The starting design was an antibody Fv directed at a flavodoxin-like domain-containing protein from Actinomyces.

Target: MATALIVVESYFGNTRLIAEAVAAGMIEGGVDTQVVDVSQAPSALPADLDLLVLGAPTHNRGLPTAVSRTKAREQAGSGEASPGIGEWLATTAIPASTDAAAFDTVISKGWLSGSAAKAIAKALQRHQGRRTSSVRSFVVTASKGPLADGEKTDAHSWGRELAASANGR

Starting design: VH: QVQLVQSGAEVKKPGASVKVSCKASGYTFRYPSFHWVRQAPGQGLEWMGYIYTIDGDTKYNEKFKGKATMTSDTSASTAYMELSSLRSDDTAVYYCARGQEHIFSHLKYWGQGTTVTVSS VL: DIVMTQSPSTLSASVGDRVTITCKASQSIGDDLAWYQQKPGKAPKLLISDADLLQSGVPSRFSGSGSGTEFTLTISSLQPDDFATYFCQQYYDGYLTFGQGTKLEIK

The two are predicted to dock like this:
Amino acid sequence: MATALIVVESYFGNTRLIAEAVAAGMIEGGVDTQVVDVSQAPSALPADLDLLVLGAPTHNRGLPTAVSRTKAREQAGSGEASPGIGEWLATTAIPASTDAAAFDTVISKGWLSGSAAKAIAKALQRHQGRRTSSVRSFVVTASKGPLADGEKTDAHSWGRELAASANGR
Amino acid sequence: QVQLVQSGAEVKKPGASVKVSCKASGYTFRYPSFHWVRQAPGQGLEWMGYIYTIDGDTKYNEKFKGKATMTSDTSASTAYMELSSLRSDDTAVYYCARGQEHIFSHLKYWGQGTTVTVSS
Amino acid sequence: DIVMTQSPSTLSASVGDRVTITCKASQSIGDDLAWYQQKPGKAPKLLISDADLLQSGVPSRFSGSGSGTEFTLTISSLQPDDFATYFCQQYYDGYLTFGQGTKLEIK
């Protein structure tokens, strides 16, 4: 049975809700899947991990930064400083046989397209030599949410797709 | 897997109109953007515009305003492009293409193309 | 409008050659650039997104580089299947423009 880890950065819960829906789809597809917040993510990954899924909210067309995290924590009423997905990727070795996928949450479609998922894909290629097998964006209606209608269903369906690919390896 | 299937080739006389369809299948997301790209014989690629199906929003390359009309039927996962007042220089292959959902970006998926020939 | 200018217009090369195609933007577009391959009678195929992100299923001999106004597509060891026309395309401001194309021909 294939195994997967979803590492998520979330400040208002919406990106976490997407991560949980993806995990539910992957589990339904027969992949043993855990979701962890990036602040609790392991510094060493299992050598037999089949799939790593990375998720973050889009801040200013990219990954959250120290400045944008501080602002988000203030708005969420949570004060703990911690590294995000970008910093975790820079210091964490990914096993050579582990595939990777990325997702983000975005407030809405706009003319200035850029995304945390794109930034994750670039980091994986540049620092880990790894192609990202799948990238998805999910819409929130505002910074604090809620998710746009149907986004959790779409996330679950994407989870089933990821499971099918992982099992077909 | 994602597929874009376009309607078949058309031969038209000058002054007529044509409506090209593009049906999407294999999506795991609900609201694709559809782009239309023209290629005249022996020429390069020209972006004509897009339709964003979540709200029907459209954007046209200025060159094709008044010539092309883009519409969609979300329930049928189909985009349409109508060309009006056809002239011989409208002879081209017309592609539909899709960027990633919710992001205006590169064009990952392409239809097979629809050849429109305008001749008297 | 952001104008994309490719060079050369035509490139003759032999199997095994290293080839480079250049794309210049009329203003900075960050890394919002894609490369496409097109063979006669077929739709374009996306090779590279975001200047340097190699797409799934594309051979590793293809690579992209650049940011701002100058970008390159490199084929490290040309194969028979690589003779085609190549297009760059910007998507910086939600208004897409293509370069004029570069035809890669067998020498």
């Amino acid at each position: 049975m294939a195994t997967a880890l979803i590492v998520v950065e979330s400040y208002f819960g919406n990106t976490r809700l997407i991560a949980e829906a993806v995990a539910a789809g992957m589990i339904e597809g027969g992949v043993d899947t855990q979701v962890v917040d990036v602040s609790q993510a392991p510094s060493a990954l299992p050598a037999d991990l089949d799939l790593l899924v990375l998720g973050a909210p889009t801040h200013n067309r990219g990954l959250p930064t120290a400045v944008s995290r501080t602002k988000a924590r203030e708005q969420a009423g949570s004060g703990e400083a911690s590294p995000g997905i970008g910093e975790w990727l820079a210091t964490t070795a990914i096993p050579a046989s582990t595939d990777a996928a990325a997702f983000d949450t975005v407030i809405s479609k706009g003319w200035l397209s850029g995304s945390a998922a794109k930034a994750i894909a670039k980091a994986l290629q540049r620092h880990q030599g790894r192609r990202t097998s799948s990238v998805r964006s999910f819409v929130v209606t505002a910074s604090k949410g809620p998710l746009a209608d149907g986004e959790k269903t779409d996330a679950h369906s994407w989870g089933r797709e990821l499971a099918a690919s992982a099992n077909g390896r | 897997q994602v597929q874009l299937v376009q309607s078949g080739a058309e031969v038209k006389k000058p002054g007529a109109s044509v409506k090209v369809s593009c049906k999407a299948s294999g999506y795991t997301f609900r609201y694709p953007s559809f782009h239309w790209v023209r290629q005249a014989p022996g020429q390069g690629l020209e972006w004509m515009g897009y339709i964003y199906t979540i709200d029907g929003d459209t954007k046209y390359n200025e060159k094709f305003k008044g010539k092309a009309t883009m519409t969609s039927d979300t329930s049928a996962s189909t985009a349409y492009m109508e060309l009006s007042s056809l002239r011989s220089d409208d002879t081209a292959v017309y592609y539909c293409a899709r960027g990633q959902e919710h992001i205006f970006s590169h064009l990952k998926y392409w239809g097979q193309g629809t050849t429109v020939t305008v001749s008297s | 409008d952001i104008v994309m200018t490719q060079s050369p217009s035509t490139l003759s090369a032999s199997v095994g050659d290293r080839v480079t195609i250049t794309c210049k933007a009329s203003q900075s577009i960050g890394d919002d650039l894609a490369w496409y391959q097109q063979k006669p009678g077929k739709a374009p195929k996306l090779l590279i997104s975001d200047a340097d992100l190699l797409q799934s299923g594309v051979p590793s001999r293809f690579s992209g580089s650049g940011s701002g106004t100058e970008f390159t597509l490199t084929i490290s060891s040309l194969q028979p299947d690589d003779f085609a026309t190549y297009f760059c395309q910007q998507y910086y401001d939600g208004y897409l423009t293509f370069g004029q194309g570069t035809k890669l021909e067998i020498k």

All structures and outcomes here were predicted by a structural model and remain unverified by experiment. Binder residues carry H: (heavy) or L: (light), target residues have no prefix, and numbering runs sequentially along each chain.

The light chain set L:Asp31, L:Asp32, L:Asp50 and L:Asp52 against a basic patch formed by the target's Lys118, Lys122 and Arg126. On the heavy side, H:Arg30 paired with Glu151 and Asp154, while CDR-H3 rested on Lys109 and Gly110.

## Mutant 1

Together, H:T28N, L:D50Y and L:G94W left the binder with far weaker predicted binding. In the starting template, H:Thr28 hydrogen-bonded to Glu161, L:Asp50 formed a salt bridge with Lys118, and L:Gly94 had no steady partner. Losing the aspartate's charge may have mattered, but the mutant could not be placed reliably.

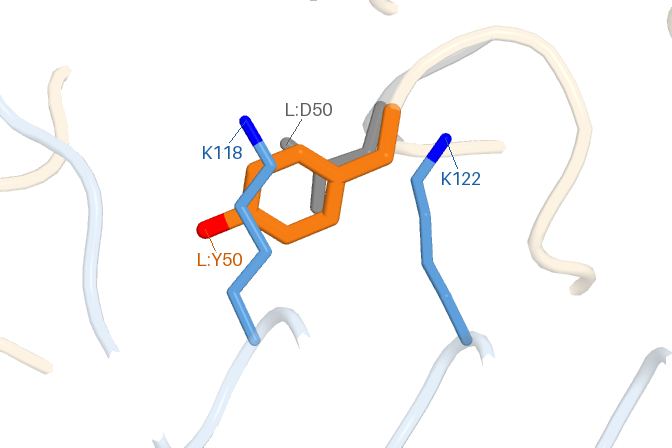
L:D50Y overlaid on the earlier pose near Lys118 and Lys122, with the old side chain gray, the new one orange and target residues blue. Dashes in these pictures mark polar contacts in a single prediction; the text goes by what most predictions agree on, which may be fewer bonds.

## Mutant 2

The bottom line on L:D32K was poorer predicted binding. This CDR-L1 replacement removed a salt bridge to Lys118, but no dependable structure emerged to establish the cause.

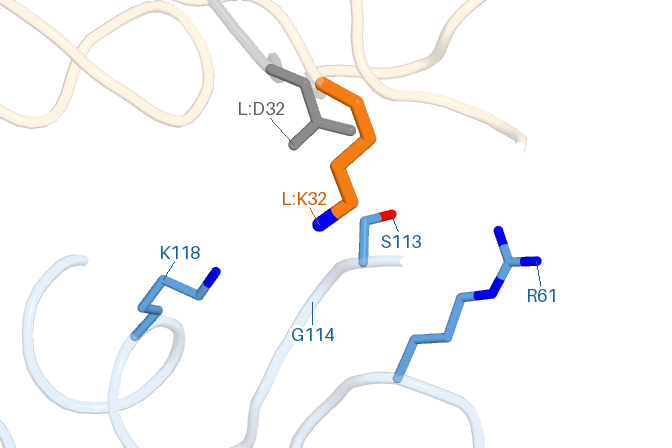
L:D32K near Arg61, Ser113, Gly114 and Lys118.

## Mutant 3

The mutant carrying H:Y31R and H:Q100E was expected to bind more avidly than the template. In CDR-H1, H:Tyr31 had lacked a steady contact, whereas arginine formed a salt bridge with Glu151. H:Glu100, like the glutamine before it, only grazed the target. H:Tyr27 took over from H:Phe29 against Arg136, and H:Thr28 lost its hydrogen bond. A second positive charge at the acidic patch plausibly helped, though neither replacement was tested alone. Both entered the template.

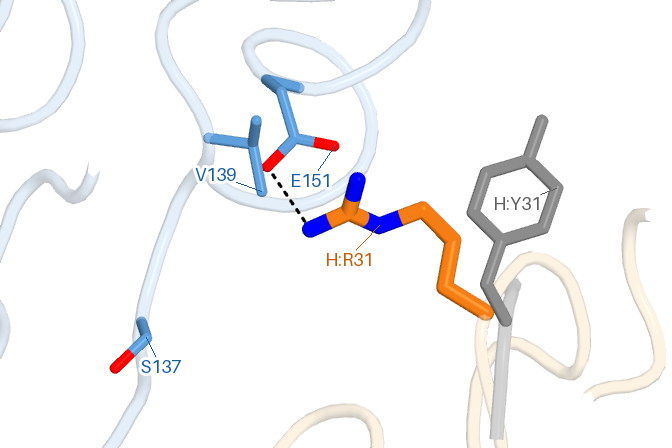
H:Y31R near Ser137, Val139 and Glu151.

## Mutant 4

On the new template, the computed effect of L:D32K was stronger binding. Aspartate had bonded to Ser113 and Lys118; lysine lay against Ser113 and hydrogen-bonded to its backbone. Meanwhile H:His106 gained a hydrogen bond to Lys118, perhaps compensating for the lost salt bridge. The reversal from mutant 2 suggested that this replacement's value depended on its surroundings. It was kept.

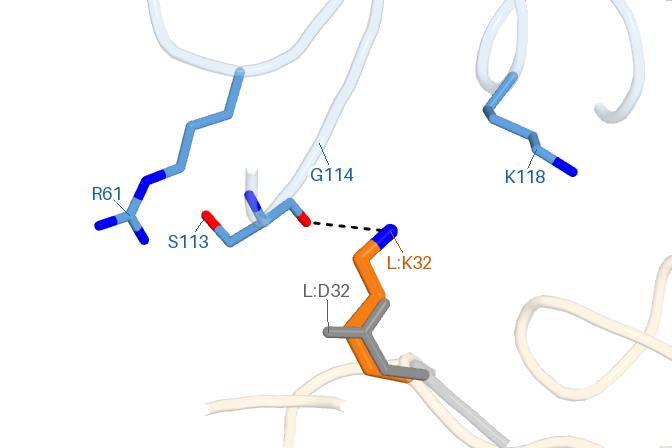
L:D32K beside Arg61, Ser113, Gly114 and Lys118.

## Mutant 5

With H:R30K, H:F104W and H:S105Y applied, modelled binding was greatly reduced. H:Arg30 had engaged Asp149, Gly150, Glu151 and Asp154; lysine, with fewer hydrogen-bond donors, held only Asp154. In CDR-H3, H:Trp104 traded Lys118 and Val135 for Leu112, and H:Tyr105 traded Trp111 for Leu112 and Ser113. Either the thinner network or the added bulk could have been responsible.

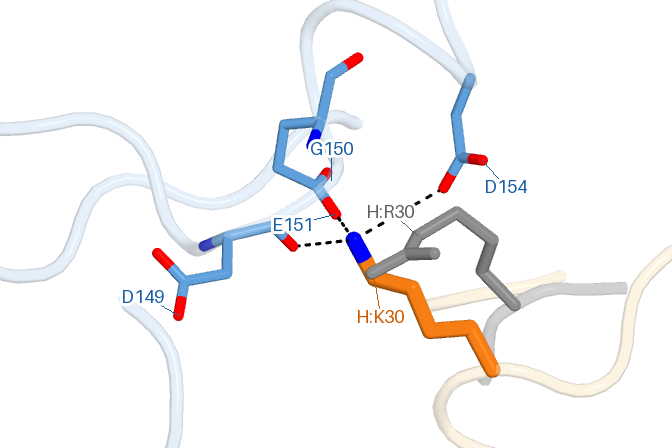
H:R30K near Asp149, Gly150, Glu151 and Asp154.

## Mutant 6

Should H:T28I, H:E101N and L:K32L be adopted, the prediction ran, the target would be held far more tightly. H:Asn101 hydrogen-bonded to Ser137, which glutamate had only brushed. L:Leu32 gave up lysine's hydrogen bond but added packing against Trp111, a natural partner for a nonpolar side chain. H:Ile28, like threonine in the template, made no steady contact. Elsewhere, H:Phe29 returned to Arg136 and H:Glu100 settled against Val135. Credit could not be divided, and all three replacements were carried forward.

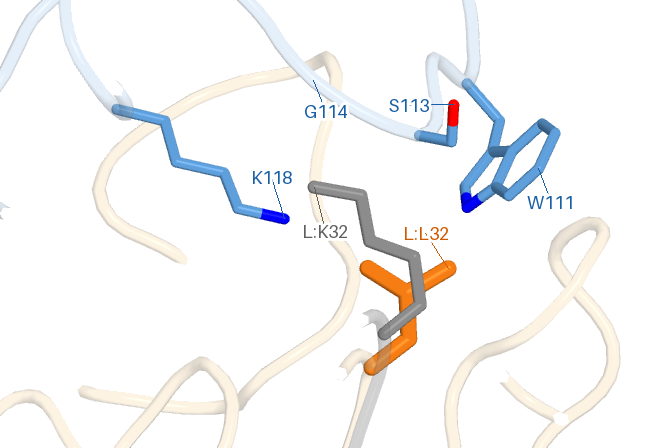
L:K32L near Trp111, Ser113, Gly114 and Lys118.

## Mutant 7

H:I103P with L:Y95P left the binder gripping far less tightly in the model. H:Ile103 had nestled against Val106, Gly110 and Leu112, pairing its backbone with that of Leu112. Proline merely skimmed Ser108, and the binder shifted. Its rigid ring and missing amide hydrogen may have prevented the pairing. Neither L:Tyr95 nor its replacement had a steady contact.

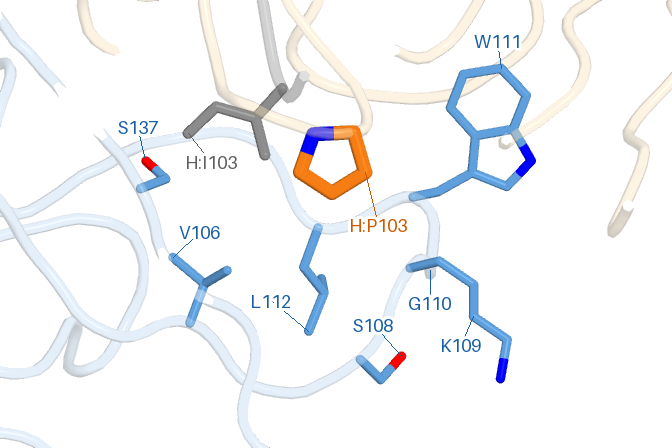
H:I103P near Val106, Ser108, Gly110 and Leu112.

## Mutant 8

The verdict on H:K108Q with L:L53F was much poorer predicted binding. H:Lys108 had hydrogen-bonded to the Ser133 backbone, and L:Leu53 had fitted against helix residues Ala121, Lys122 and Gln125. A shorter donor or a bulkier ring might have fitted badly, but the mutant's placement was too uncertain to tell.

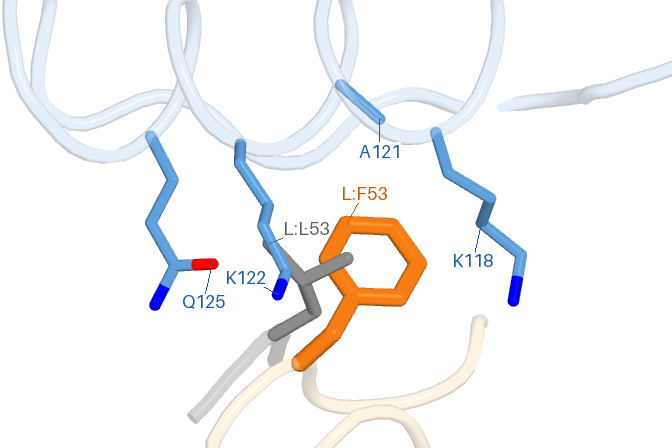
L:L53F near Lys118, Ala121, Lys122 and Gln125.

## Mutant 9

The mutant combining H:F29L, H:K108R and L:L54D was expected to bind far less avidly than the template. L:Asp54 kept leucine's contacts with Gln125 and Arg131 and added a salt bridge to the latter. However, H:Leu29 lost Arg136, H:Arg108 lost Ser133, and H:Arg30 lost its bonds to Asp149 and Glu151. These losses apparently outweighed the new charge pair.

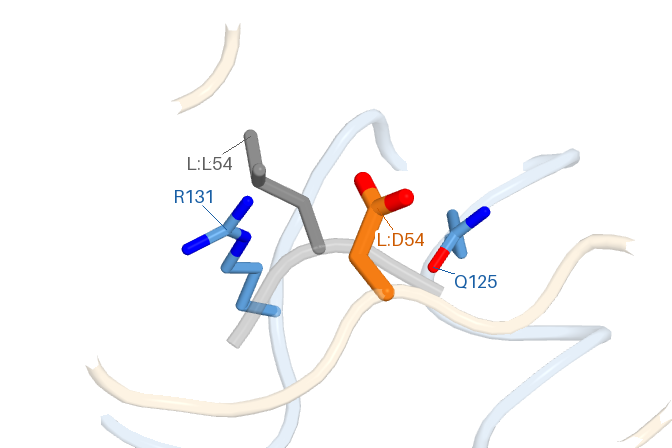
L:L54D near Gln125 and Arg131.

## Mutant 10

The computed effect of H:Y52A with L:D52E was much weaker binding. Alanine removed the light touch of H:Tyr52 on the loop from Lys109 to Trp111. The longer L:Glu52 moved its salt bridge from Lys122 to Arg126, and H:Arg31 lost packing against Val139 and Glu151. Conserving charge had not conserved the pairing, though either replacement could have caused the decline.

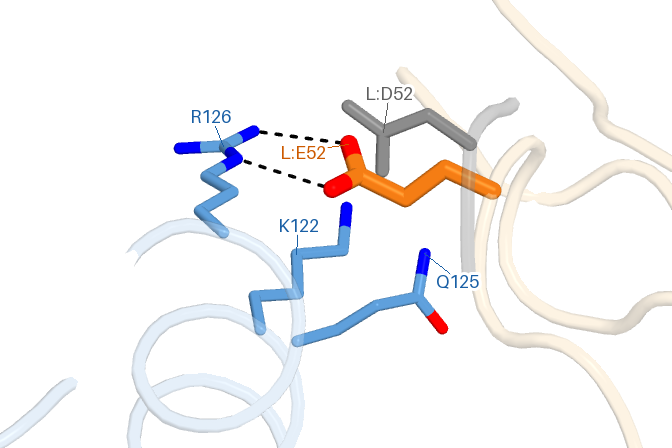
L:D52E near Lys122, Gln125 and Arg126.

## Mutant 11

With H:H102P and H:I103H in place, predicted binding was sharply reduced. H:His102 had hydrogen-bonded to the Ser108 backbone and leaned on Lys109 and Ser137; proline kept none of this. H:His103 reached several residues but lacked isoleucine's backbone pairing with Leu112. The new contacts seemed a poor substitute for the old anchors.

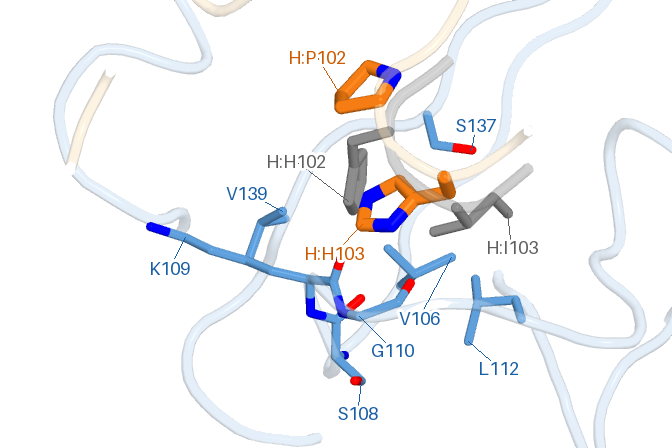
H:H102P and H:I103H near Val106, Ser108, Lys109, Leu112 and Ser137.

## Mutant 12

Were H:R30Q, L:D52N and L:L53E adopted, the modelled hold on the target would be far weaker. No trustworthy structure resulted. The first two replacements neutralized the partners of Glu151, Asp154 and Lys122, while the third put a charge where leucine had met the helix. Any of these could have hurt.

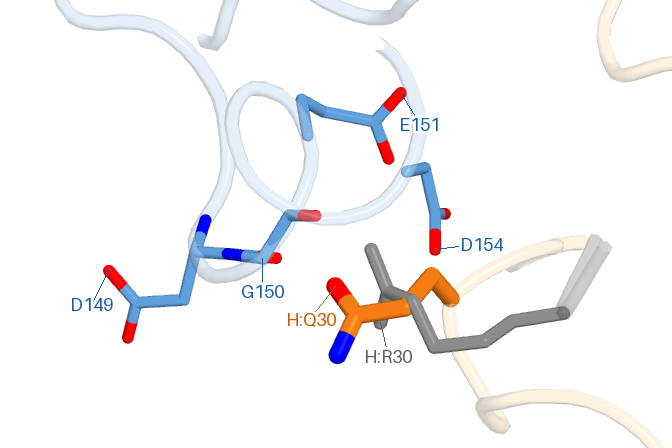
H:R30Q near Asp149, Gly150, Glu151 and Asp154.

## Mutant 13

H:R31Y, H:I103H and L:D93S left the binder with a far looser predicted grip. Tyrosine forfeited arginine's salt bridge to Glu151, histidine met only Ser137 in place of isoleucine's three partners, and L:Ser93 lost a faint contact with Trp111. The result agreed with mutants 3 and 11 without isolating a cause.

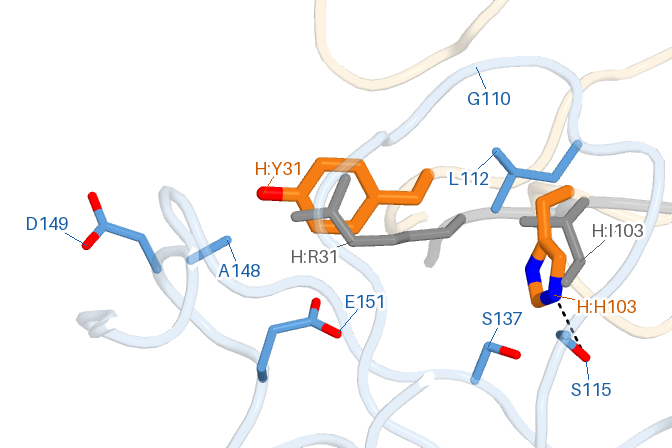
H:I103H and H:R31Y near Gly110, Leu112, Ser137, Asp149 and Glu151.

## Mutant 14

The bottom line on H:H102P alone was much poorer computed binding. Proline lost the Ser108 hydrogen bond and only grazed Trp111 and Ser137. H:Arg30 also lost both salt bridges, suggesting that the disturbance spread beyond CDR-H3.

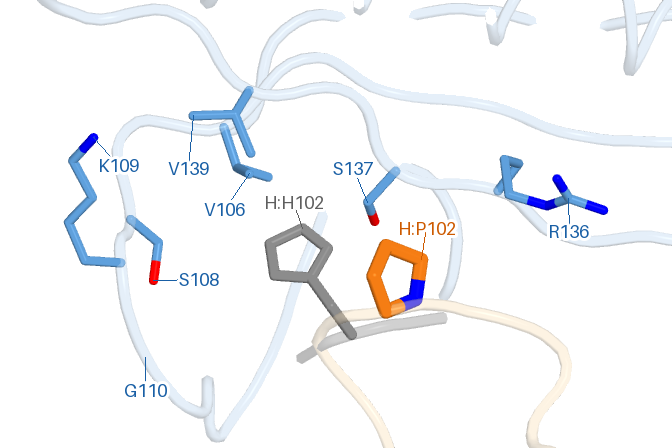
H:H102P near Ser108, Lys109, Gly110 and Ser137.

## What the target wanted

The best design overall was mutant 6, predicted to bind far better than the start, from which it differed by H:T28I, H:Y31R, H:Q100E, H:E101N and L:D32L.

Final design: VH: QVQLVQSGAEVKKPGASVKVSCKASGYIFRRPSFHWVRQAPGQGLEWMGYIYTIDGDTKYNEKFKGKATMTSDTSASTAYMELSSLRSDDTAVYYCARGENHIFSHLKYWGQGTTVTVSS VL: DIVMTQSPSTLSASVGDRVTITCKASQSIGDLLAWYQQKPGKAPKLLISDADLLQSGVPSRFSGSGSGTEFTLTISSLQPDDFATYFCQQYYDGYLTFGQGTKLEIK

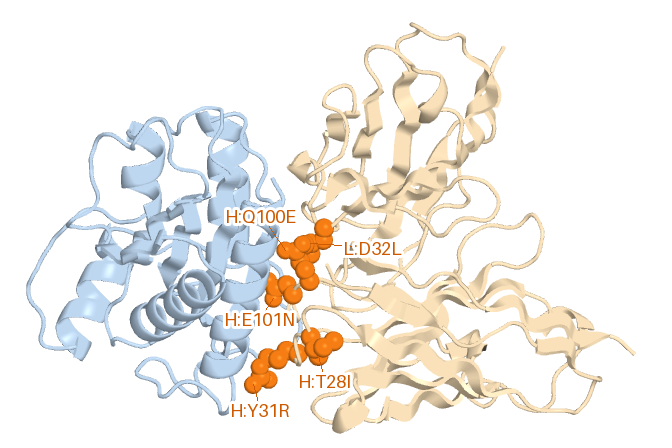
The final complex, with the target pale blue, the binder pale orange and side chains that differ from the start as orange spheres.

The predictions favored complementary charges at two patches: H:Arg30 and H:Arg31 at the acidic Glu151 and Asp154, and L:Asp31, L:Asp50 and L:Asp52 at the basic Lys118 and Lys122. They also favored nonpolar packing, with L:Leu32 on Trp111, L:Leu53 on the helix and H:Phe29 on Arg136.

In CDR-H3, the preferred arrangement used polar H:Glu100, H:Asn101 and H:Lys108 along the stretch from Ser133 to Ser137, hydrogen-bonding H:His102 at Ser108, and hydrophobic H:Ile103 against Val106 and Leu112.

The clearest thing to avoid was proline in place of H:His102. Replacing H:Ile103, shortening or neutralizing the CDR-H1 arginines, and altering CDR-L2 were also disfavored, although that evidence came only from combined replacements.